A minibinder against the dimeric dUTPase of Clostridium

The binder covered a mostly helical surface of the dimeric dUTPase from Clostridium. Aspartates and glutamates ran along this surface, with a tyrosine, a leucine and a valine toward one end and a few lysines nearby.

Target sequence: MNLQYLFKLQKDLNEKVYVSRNLDESILNSKNFLALLVELGKLANETKSFEYWSDAKPSTKGVLLDSYVDCFHLILTLGLDKLYTNISPKLKPNDYNISEQFLNLYVDINDLMVTSSKDHYITLFEDFLSLGLRLGFSLNEIENSYIIKNTSNNKKIK

Starting binder, 88 residues: GLSPDEFYRQSAEAVREAIRIIRRELGDSLLARFAVDRLERSLDRVPDMLAEYGSQEVAADELLAAAQSGTEAARERLRRALAEILRQ

The starting design met the target mainly through its second helix. Binder Leu30, Arg33 and Phe34 gathered around target Tyr96, while binder Arg38, Arg41 and Arg45 paired with acidic side chains. All structures and outcomes here were computed rather than measured, with the effect of each substitution inferred from how a model judged the predicted interface. Each trial began from the running best and was compared with it.

Trial 1. Binder arginine 38 was changed to lysine, arginine 41 to tyrosine and serine 42 to asparagine. On the target, Arg38 had hydrogen-bonded to Asn104, rested against Val107 and formed salt bridges with Asp108 and Asp111. Arg41 had paired with target Glu126 and Asp127, and Ser42 had hydrogen-bonded to target Asp119. The variant ranked far lower than the starting design and was discarded. The model could not place it reliably. Disrupted charge pairing was a plausible cause, though no single substitution could be blamed.

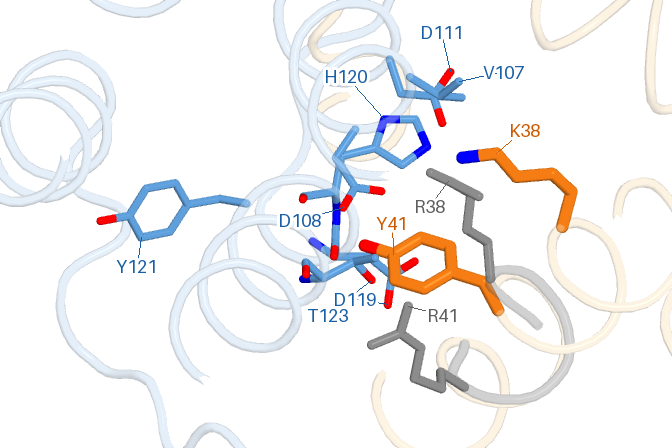
Arginine 38 to lysine and arginine 41 to tyrosine, overlaid on the earlier pose near target Asp108, Asp111 and Thr123, with old side chains gray, new ones orange and target residues blue. Only one of the repeated predictions is pictured each time, with dashes for its possible hydrogen bonds; only those that persist from model to model count as bonds in the text.

Trial 2. Binder methionine 49, which had lain against target Asp119, was changed to arginine. Predicted affinity was lower, so methionine stayed. Arg49 found no lasting partner, and binder Ser42 lost its hydrogen bond to Asp119. A positive charge near an acidic residue was apparently no replacement for the methionine's packing.

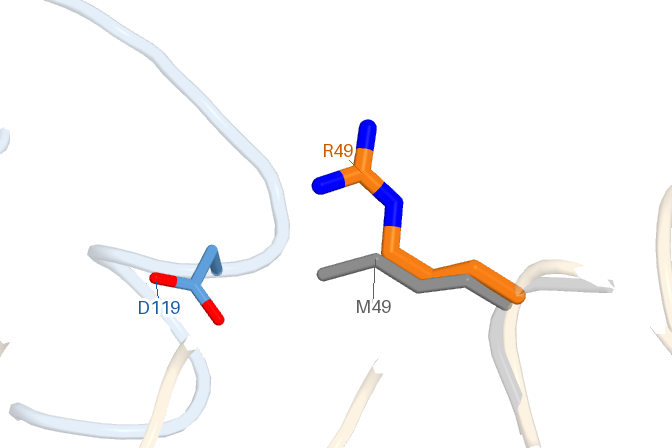
Methionine 49 to arginine, with target Asp119.

Trial 3. Binder phenylalanine 34 was changed to tyrosine, arginine 41 to histidine and serine 42 to arginine. On the target, Phe34 had nestled against Tyr96, Leu103 and Asn104, Arg41 had paired with Glu126 and Asp127, and Ser42 had bonded to Asp119. The combination underperformed heavily in silico and was dropped. No dependable binding arrangement emerged, leaving the effects of the added hydroxyl and the relocated charge unresolved.

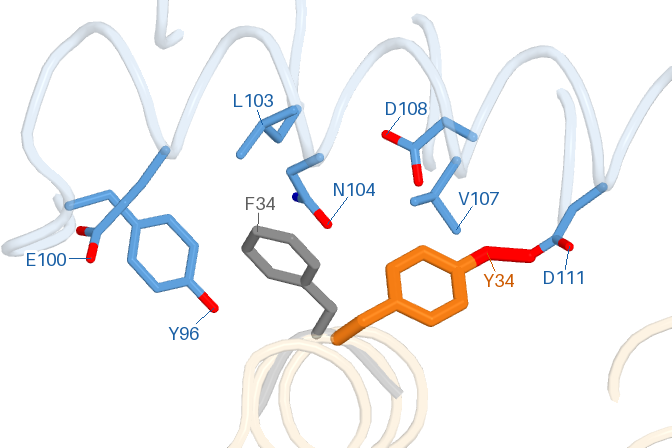
Phenylalanine 34 to tyrosine, among target Tyr96, Leu103 and Asn104.

Trial 4. Alanine 67, in the binder's third helix and without a stable target contact, was changed to glycine. This design far outperformed the start in silico and became the running best. Gly67 made no stable contact either, but its neighbour Gln68 gained a hydrogen bond to target Thr115. Glycine usually costs a helix some stability, yet here removing the methyl group may have let the helix settle more favorably against the target.

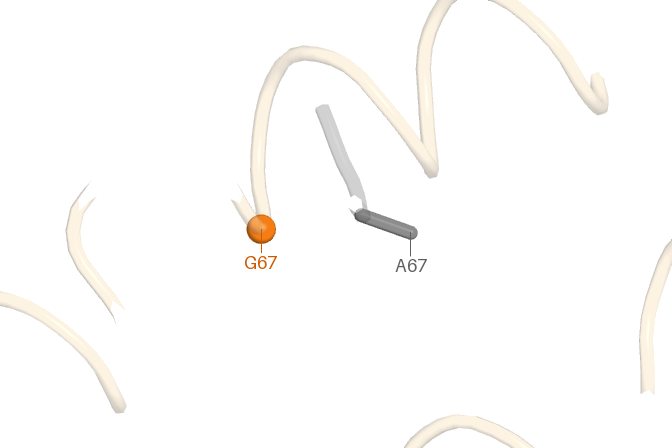
Alanine 67 to glycine, with no target residue near enough to draw.

Trial 5. Binder phenylalanine 34 was changed to leucine, aspartate 37 to methionine and alanine 65 to serine. In the running best, Phe34 had touched target Tyr96, Leu103 and Asn104, Asp37 had hydrogen-bonded to that same tyrosine, and the Ala65 backbone had bonded to target His120. By the model, the variant was much less likely to bind, and it was not kept. Its placement was uncertain. Disturbing both neighbours of Tyr96 may have contributed.

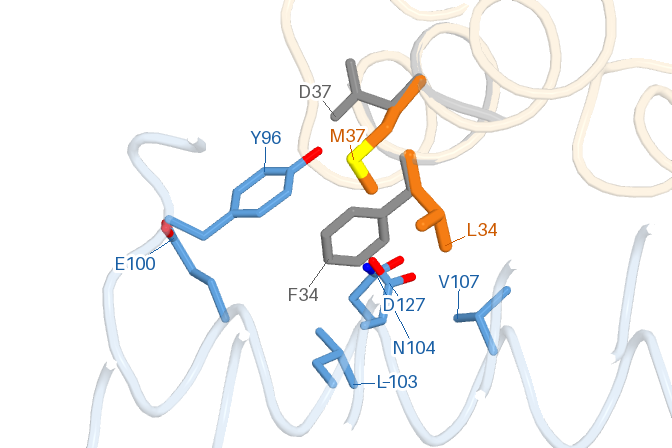
Phenylalanine 34 to leucine and aspartate 37 to methionine, overlaid on the earlier pose near target Tyr96, Leu103 and Asp127.

Trial 6. Binder phenylalanine 7 was changed to leucine, glutamine 68 to proline and alanine 73 to valine. Only Gln68 had consistently reached the target, at Thr115. The result ranked far lower and was set aside. None of the new residues held a target contact, binder Leu30 left target Tyr96, and binder Glu62 lost a hydrogen bond to target Ser117. Proline could have distorted the third helix, although the other substitutions might also have altered the fold.

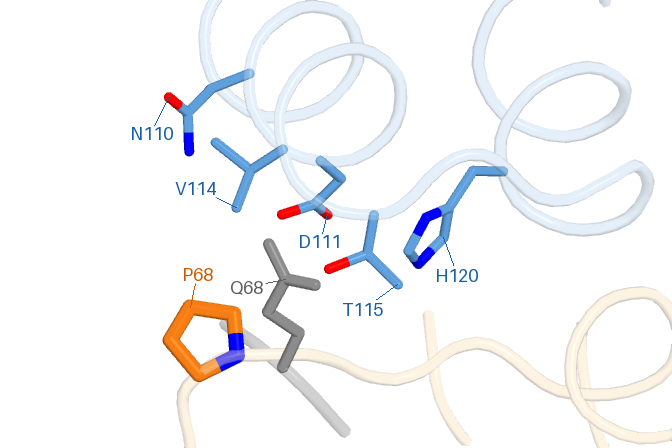
Glutamine 68 to proline, near target Asp111, Thr115 and His120.

Trial 7. Binder phenylalanine 34 to leucine was tried alone, replacing the ring that had met target Tyr96, Leu103 and Asn104. Predicted affinity was far lower, and phenylalanine was retained. Leu34 still touched Tyr96 and Asn104 but no longer reached Leu103. Hydrophobicity alone therefore seemed insufficient, with the size and flat shape of the ring probably fitting this patch better.

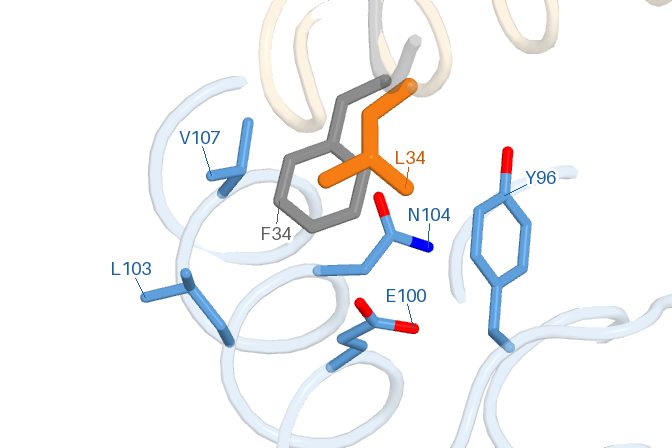
Phenylalanine 34 to leucine, beside target Tyr96, Leu103 and Asn104.

Trial 8. Binder aspartate 37 was changed to valine, arginine 38 to tyrosine and alanine 65 to histidine. Their target partners had been Tyr96 for Asp37, His120 for the Ala65 backbone, and Asn104, Val107, Asp108 and Asp111 for Arg38. The variant fell far below the running best in the ranking and was discarded. The model settled on no trustworthy complex. Losing the arginine's charge was a likely contributor, but this trial did not isolate it.

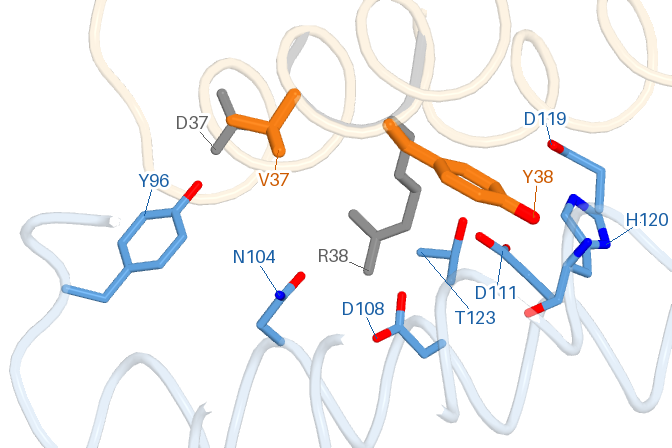
Arginine 38 to tyrosine and aspartate 37 to valine, overlaid on the earlier pose near target Tyr96, Asp108 and Asp111.

Trial 9. In the binder's first helix, glutamine 10 was changed to arginine, serine 11 to valine and leucine 26 to arginine. None had been in regular contact with the target. Predicted affinity was higher, and all three joined Gly67 in the running best. The new side chains also stayed off the interface. Elsewhere, binder Arg41 gained a hydrogen bond to the backbone of target Thr123 and binder Gln68 settled against target Asp111, while binder Glu62 lost its bond to target Ser117. Altered helix packing or extra positive charge may have helped, but the contacts gave no direct explanation.

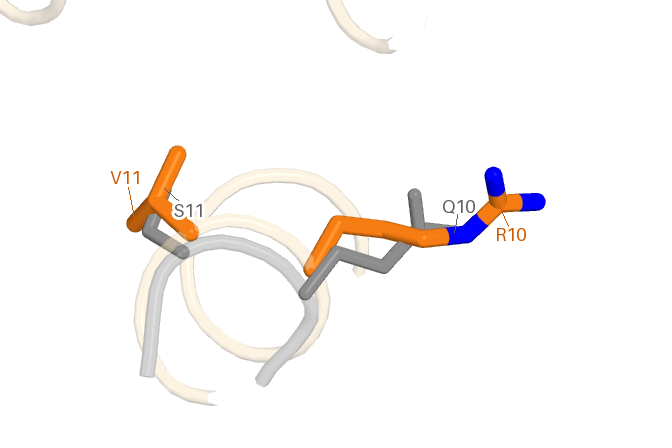
Glutamine 10 to arginine and serine 11 to valine, with no target residue close enough to show.

Trial 10. Binder phenylalanine 34, still seated on target Tyr96, Leu103 and Asn104, was changed to arginine. The variant underperformed by a wide margin in silico and was dropped. Arg34 lay against target Asn104 and Val107 and paired with Asp108 and Asp111. Binder Arg38 lost its bonds to Asn104 and reached target Asp119 and Thr123. The new salt bridges apparently did not repay leaving the nonpolar patch and displacing a neighbour.

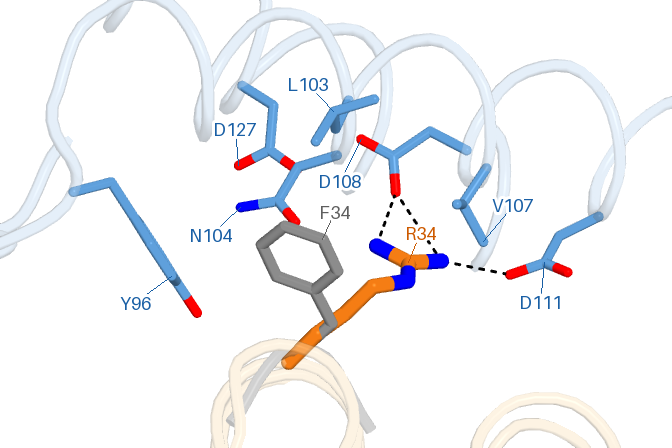
Phenylalanine 34 to arginine, with target Tyr96, Asn104, Asp108 and Asp111.

Trial 11. Binder phenylalanine 34 was changed to methionine, glutamate 62 to phenylalanine and glutamine 68 to valine. Phe34 had covered the target's Tyr96 patch, Glu62 had bonded to the backbone of target Asp119 despite their like charges, and Gln68 had engaged target Asp111, Thr115 and His120. The design ranked lower and was not carried forward. Met34 touched target Tyr96, Asn104 and Val107, Phe62 rested on target Ser117 and Asp119, and Val68 only grazed Asp111. The lost hydrogen bonds and the lost contact with target Leu103 may have outweighed any relief of charge repulsion.

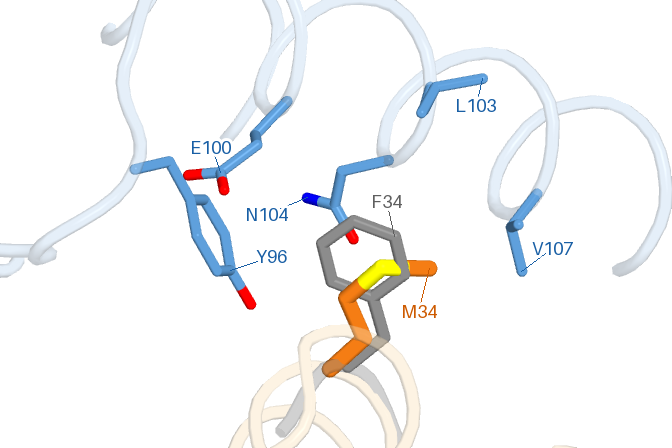
Phenylalanine 34 to methionine, near target Tyr96, Asn104 and Val107.

Trial 12. Binder phenylalanine 34 to leucine was repeated, now alongside the first-helix substitutions, again removing the ring from target Tyr96, Leu103 and Asn104. The model rated binding much less likely, and the running best stood. Leu34 again missed Leu103, while binder Arg41 lost its bond to target Thr123 and binder Gln68 its packing against target Asp111. The repeat suggested that the preference for phenylalanine held in both backgrounds.

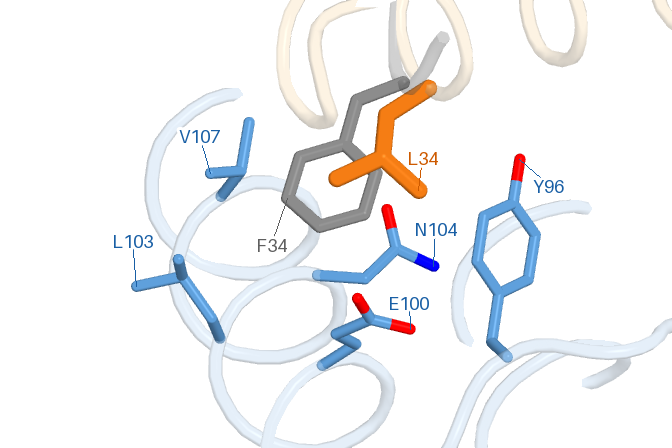
Phenylalanine 34 to leucine, with target Tyr96, Leu103, Asn104 and Val107.

Trial 13. Binder arginine 41 was changed to histidine. The arginine had bonded to the backbone of target Thr123 and formed salt bridges with target Glu126 and Asp127. Predicted affinity dropped sharply, so arginine remained. His41 touched only target Lys92, and new hydrogen bonds from binder Arg33 and Asp37 to target Tyr96 did not compensate. Histidine, shorter and mostly uncharged, probably could not satisfy the acidic pair.

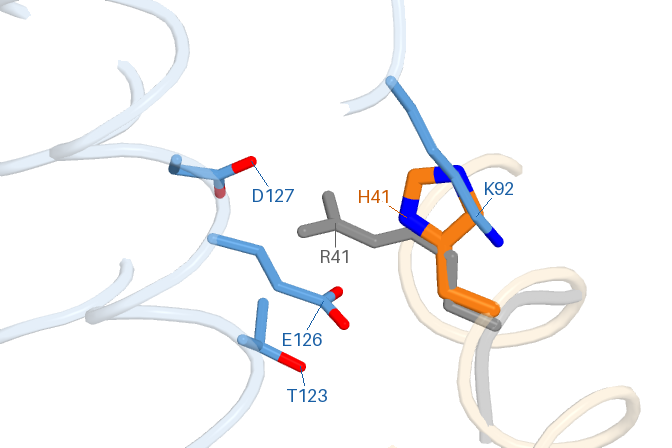
Arginine 41 to histidine, among target Lys92, Thr123, Glu126 and Asp127.

Trial 14. Binder alanine 51, on the second helix but lacking a persistent target contact, was changed to arginine. The variant ranked about level with the running best and was not adopted. Arg51 found no partner either, suggesting that added positive charge was not automatically useful.

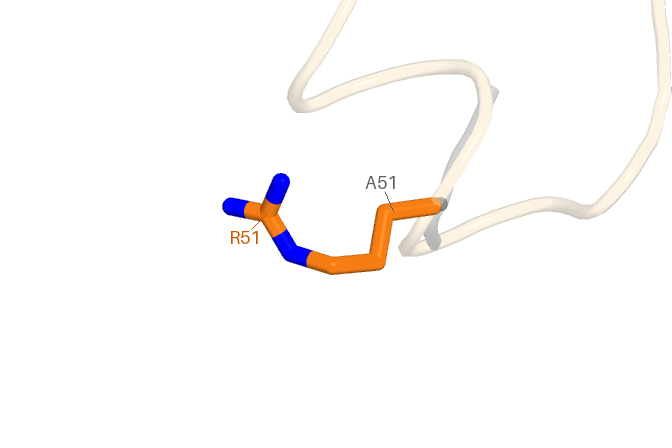
Alanine 51 to arginine, with no target residue within drawing range.

Trial 15. Binder phenylalanine 34 was changed to lysine, at the site bordered by target Tyr96, Leu103 and Asn104. In silico it underperformed greatly, and it was discarded. Lys34 lay along target Asn104 and Val107 and paired with Asp108 and Asp127. Binder Leu30 picked up Leu103, but binder Arg38 lost its hold on Asn104 and Val107. As with arginine, a cation here seemed to compete with Arg38.

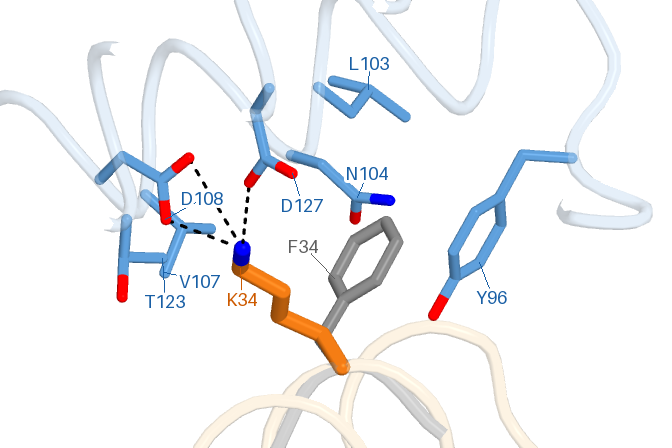
Phenylalanine 34 to lysine, near target Asn104, Val107, Asp108 and Asp127.

Trial 16. Binder arginine 38 alone was changed to valine. It had hydrogen-bonded to the backbone and side chain of target Asn104, leaned on Val107 and bridged Asp108 and Asp111. Binding became far less likely by the model, and the substitution was rejected. The complex could not be modelled with confidence. A short nonpolar side chain presumably lacked the reach, charge and hydrogen-bond donors that suited this site.

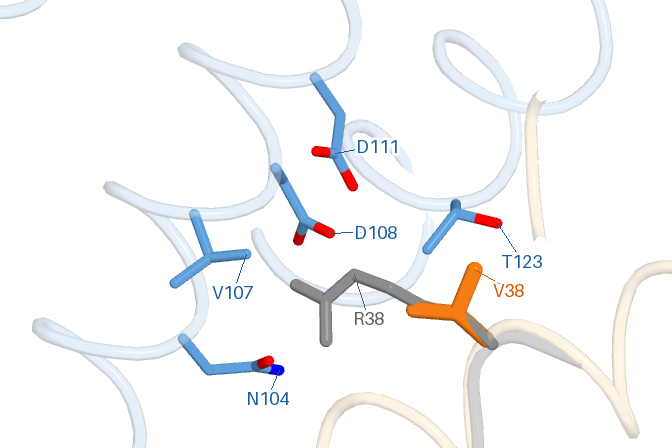
Arginine 38 to valine, overlaid on the earlier pose near target Asn104, Val107, Asp108 and Asp111.

Trial 17. Binder phenylalanine 34 was changed to arginine, arginine 38 to tryptophan and methionine 49 to arginine. On the target, these had respectively met the Tyr96 patch, the stretch from Asn104 to Asp111, and Asp119. The variant ranked far lower and was not kept. Arg34 took over the salt bridges to target Asp108 and Asp111, Trp38 contacted target Asp111, Asp119, His120 and Thr123, and Arg49 sat near the like charge of target Lys118. The rearranged contacts seemed a poor exchange, though each substitution's share was unclear.

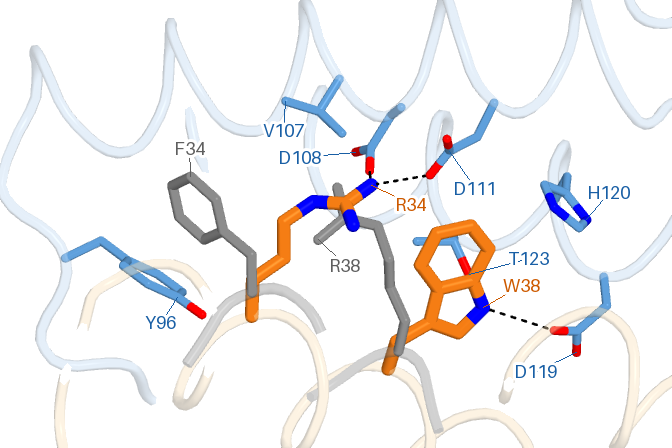
Arginine 38 to tryptophan and phenylalanine 34 to arginine, with target Tyr96, Asp108, Asp111 and Thr123.

The overall best was the design from trial 9, which ranked far higher than the start and had a confidently predicted interface. It carried glutamine 10 to arginine, serine 11 to valine, leucine 26 to arginine and alanine 67 to glycine.

Final binder sequence: GLSPDEFYRRVAEAVREAIRIIRRERGDSLLARFAVDRLERSLDRVPDMLAEYGSQEVAADELLAAGQSGTEAARERLRRALAEILRQ

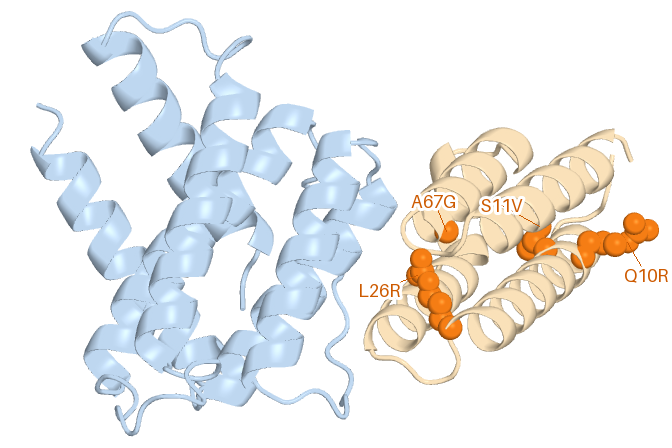
The whole final complex, with the target pale blue, the binder pale orange and side chains that differ from the start as orange spheres.

The predictions favored a helix presenting phenylalanine at binder position 34 to target Tyr96, Leu103 and Asn104, arginine at 38 to target Asn104, Asp108 and Asp111, and arginine at 41 to target Glu126 and Asp127. Single substitutions at each were very costly. Methionine was preferred to arginine at 49, while binder Arg45 engaged target Asp119 and Glu126 but was never varied. On the third helix, the predictions favored glycine at 67 and, less certainly, a hydrogen-bonding glutamine at 68. They disfavored leucine or a positive charge at 34, and shorter, uncharged side chains at 38 or 41. The predicted gains came from positions without direct target contact, Gly67 alone and the first-helix substitutions as a group, which left the central phenylalanine and arginines in place.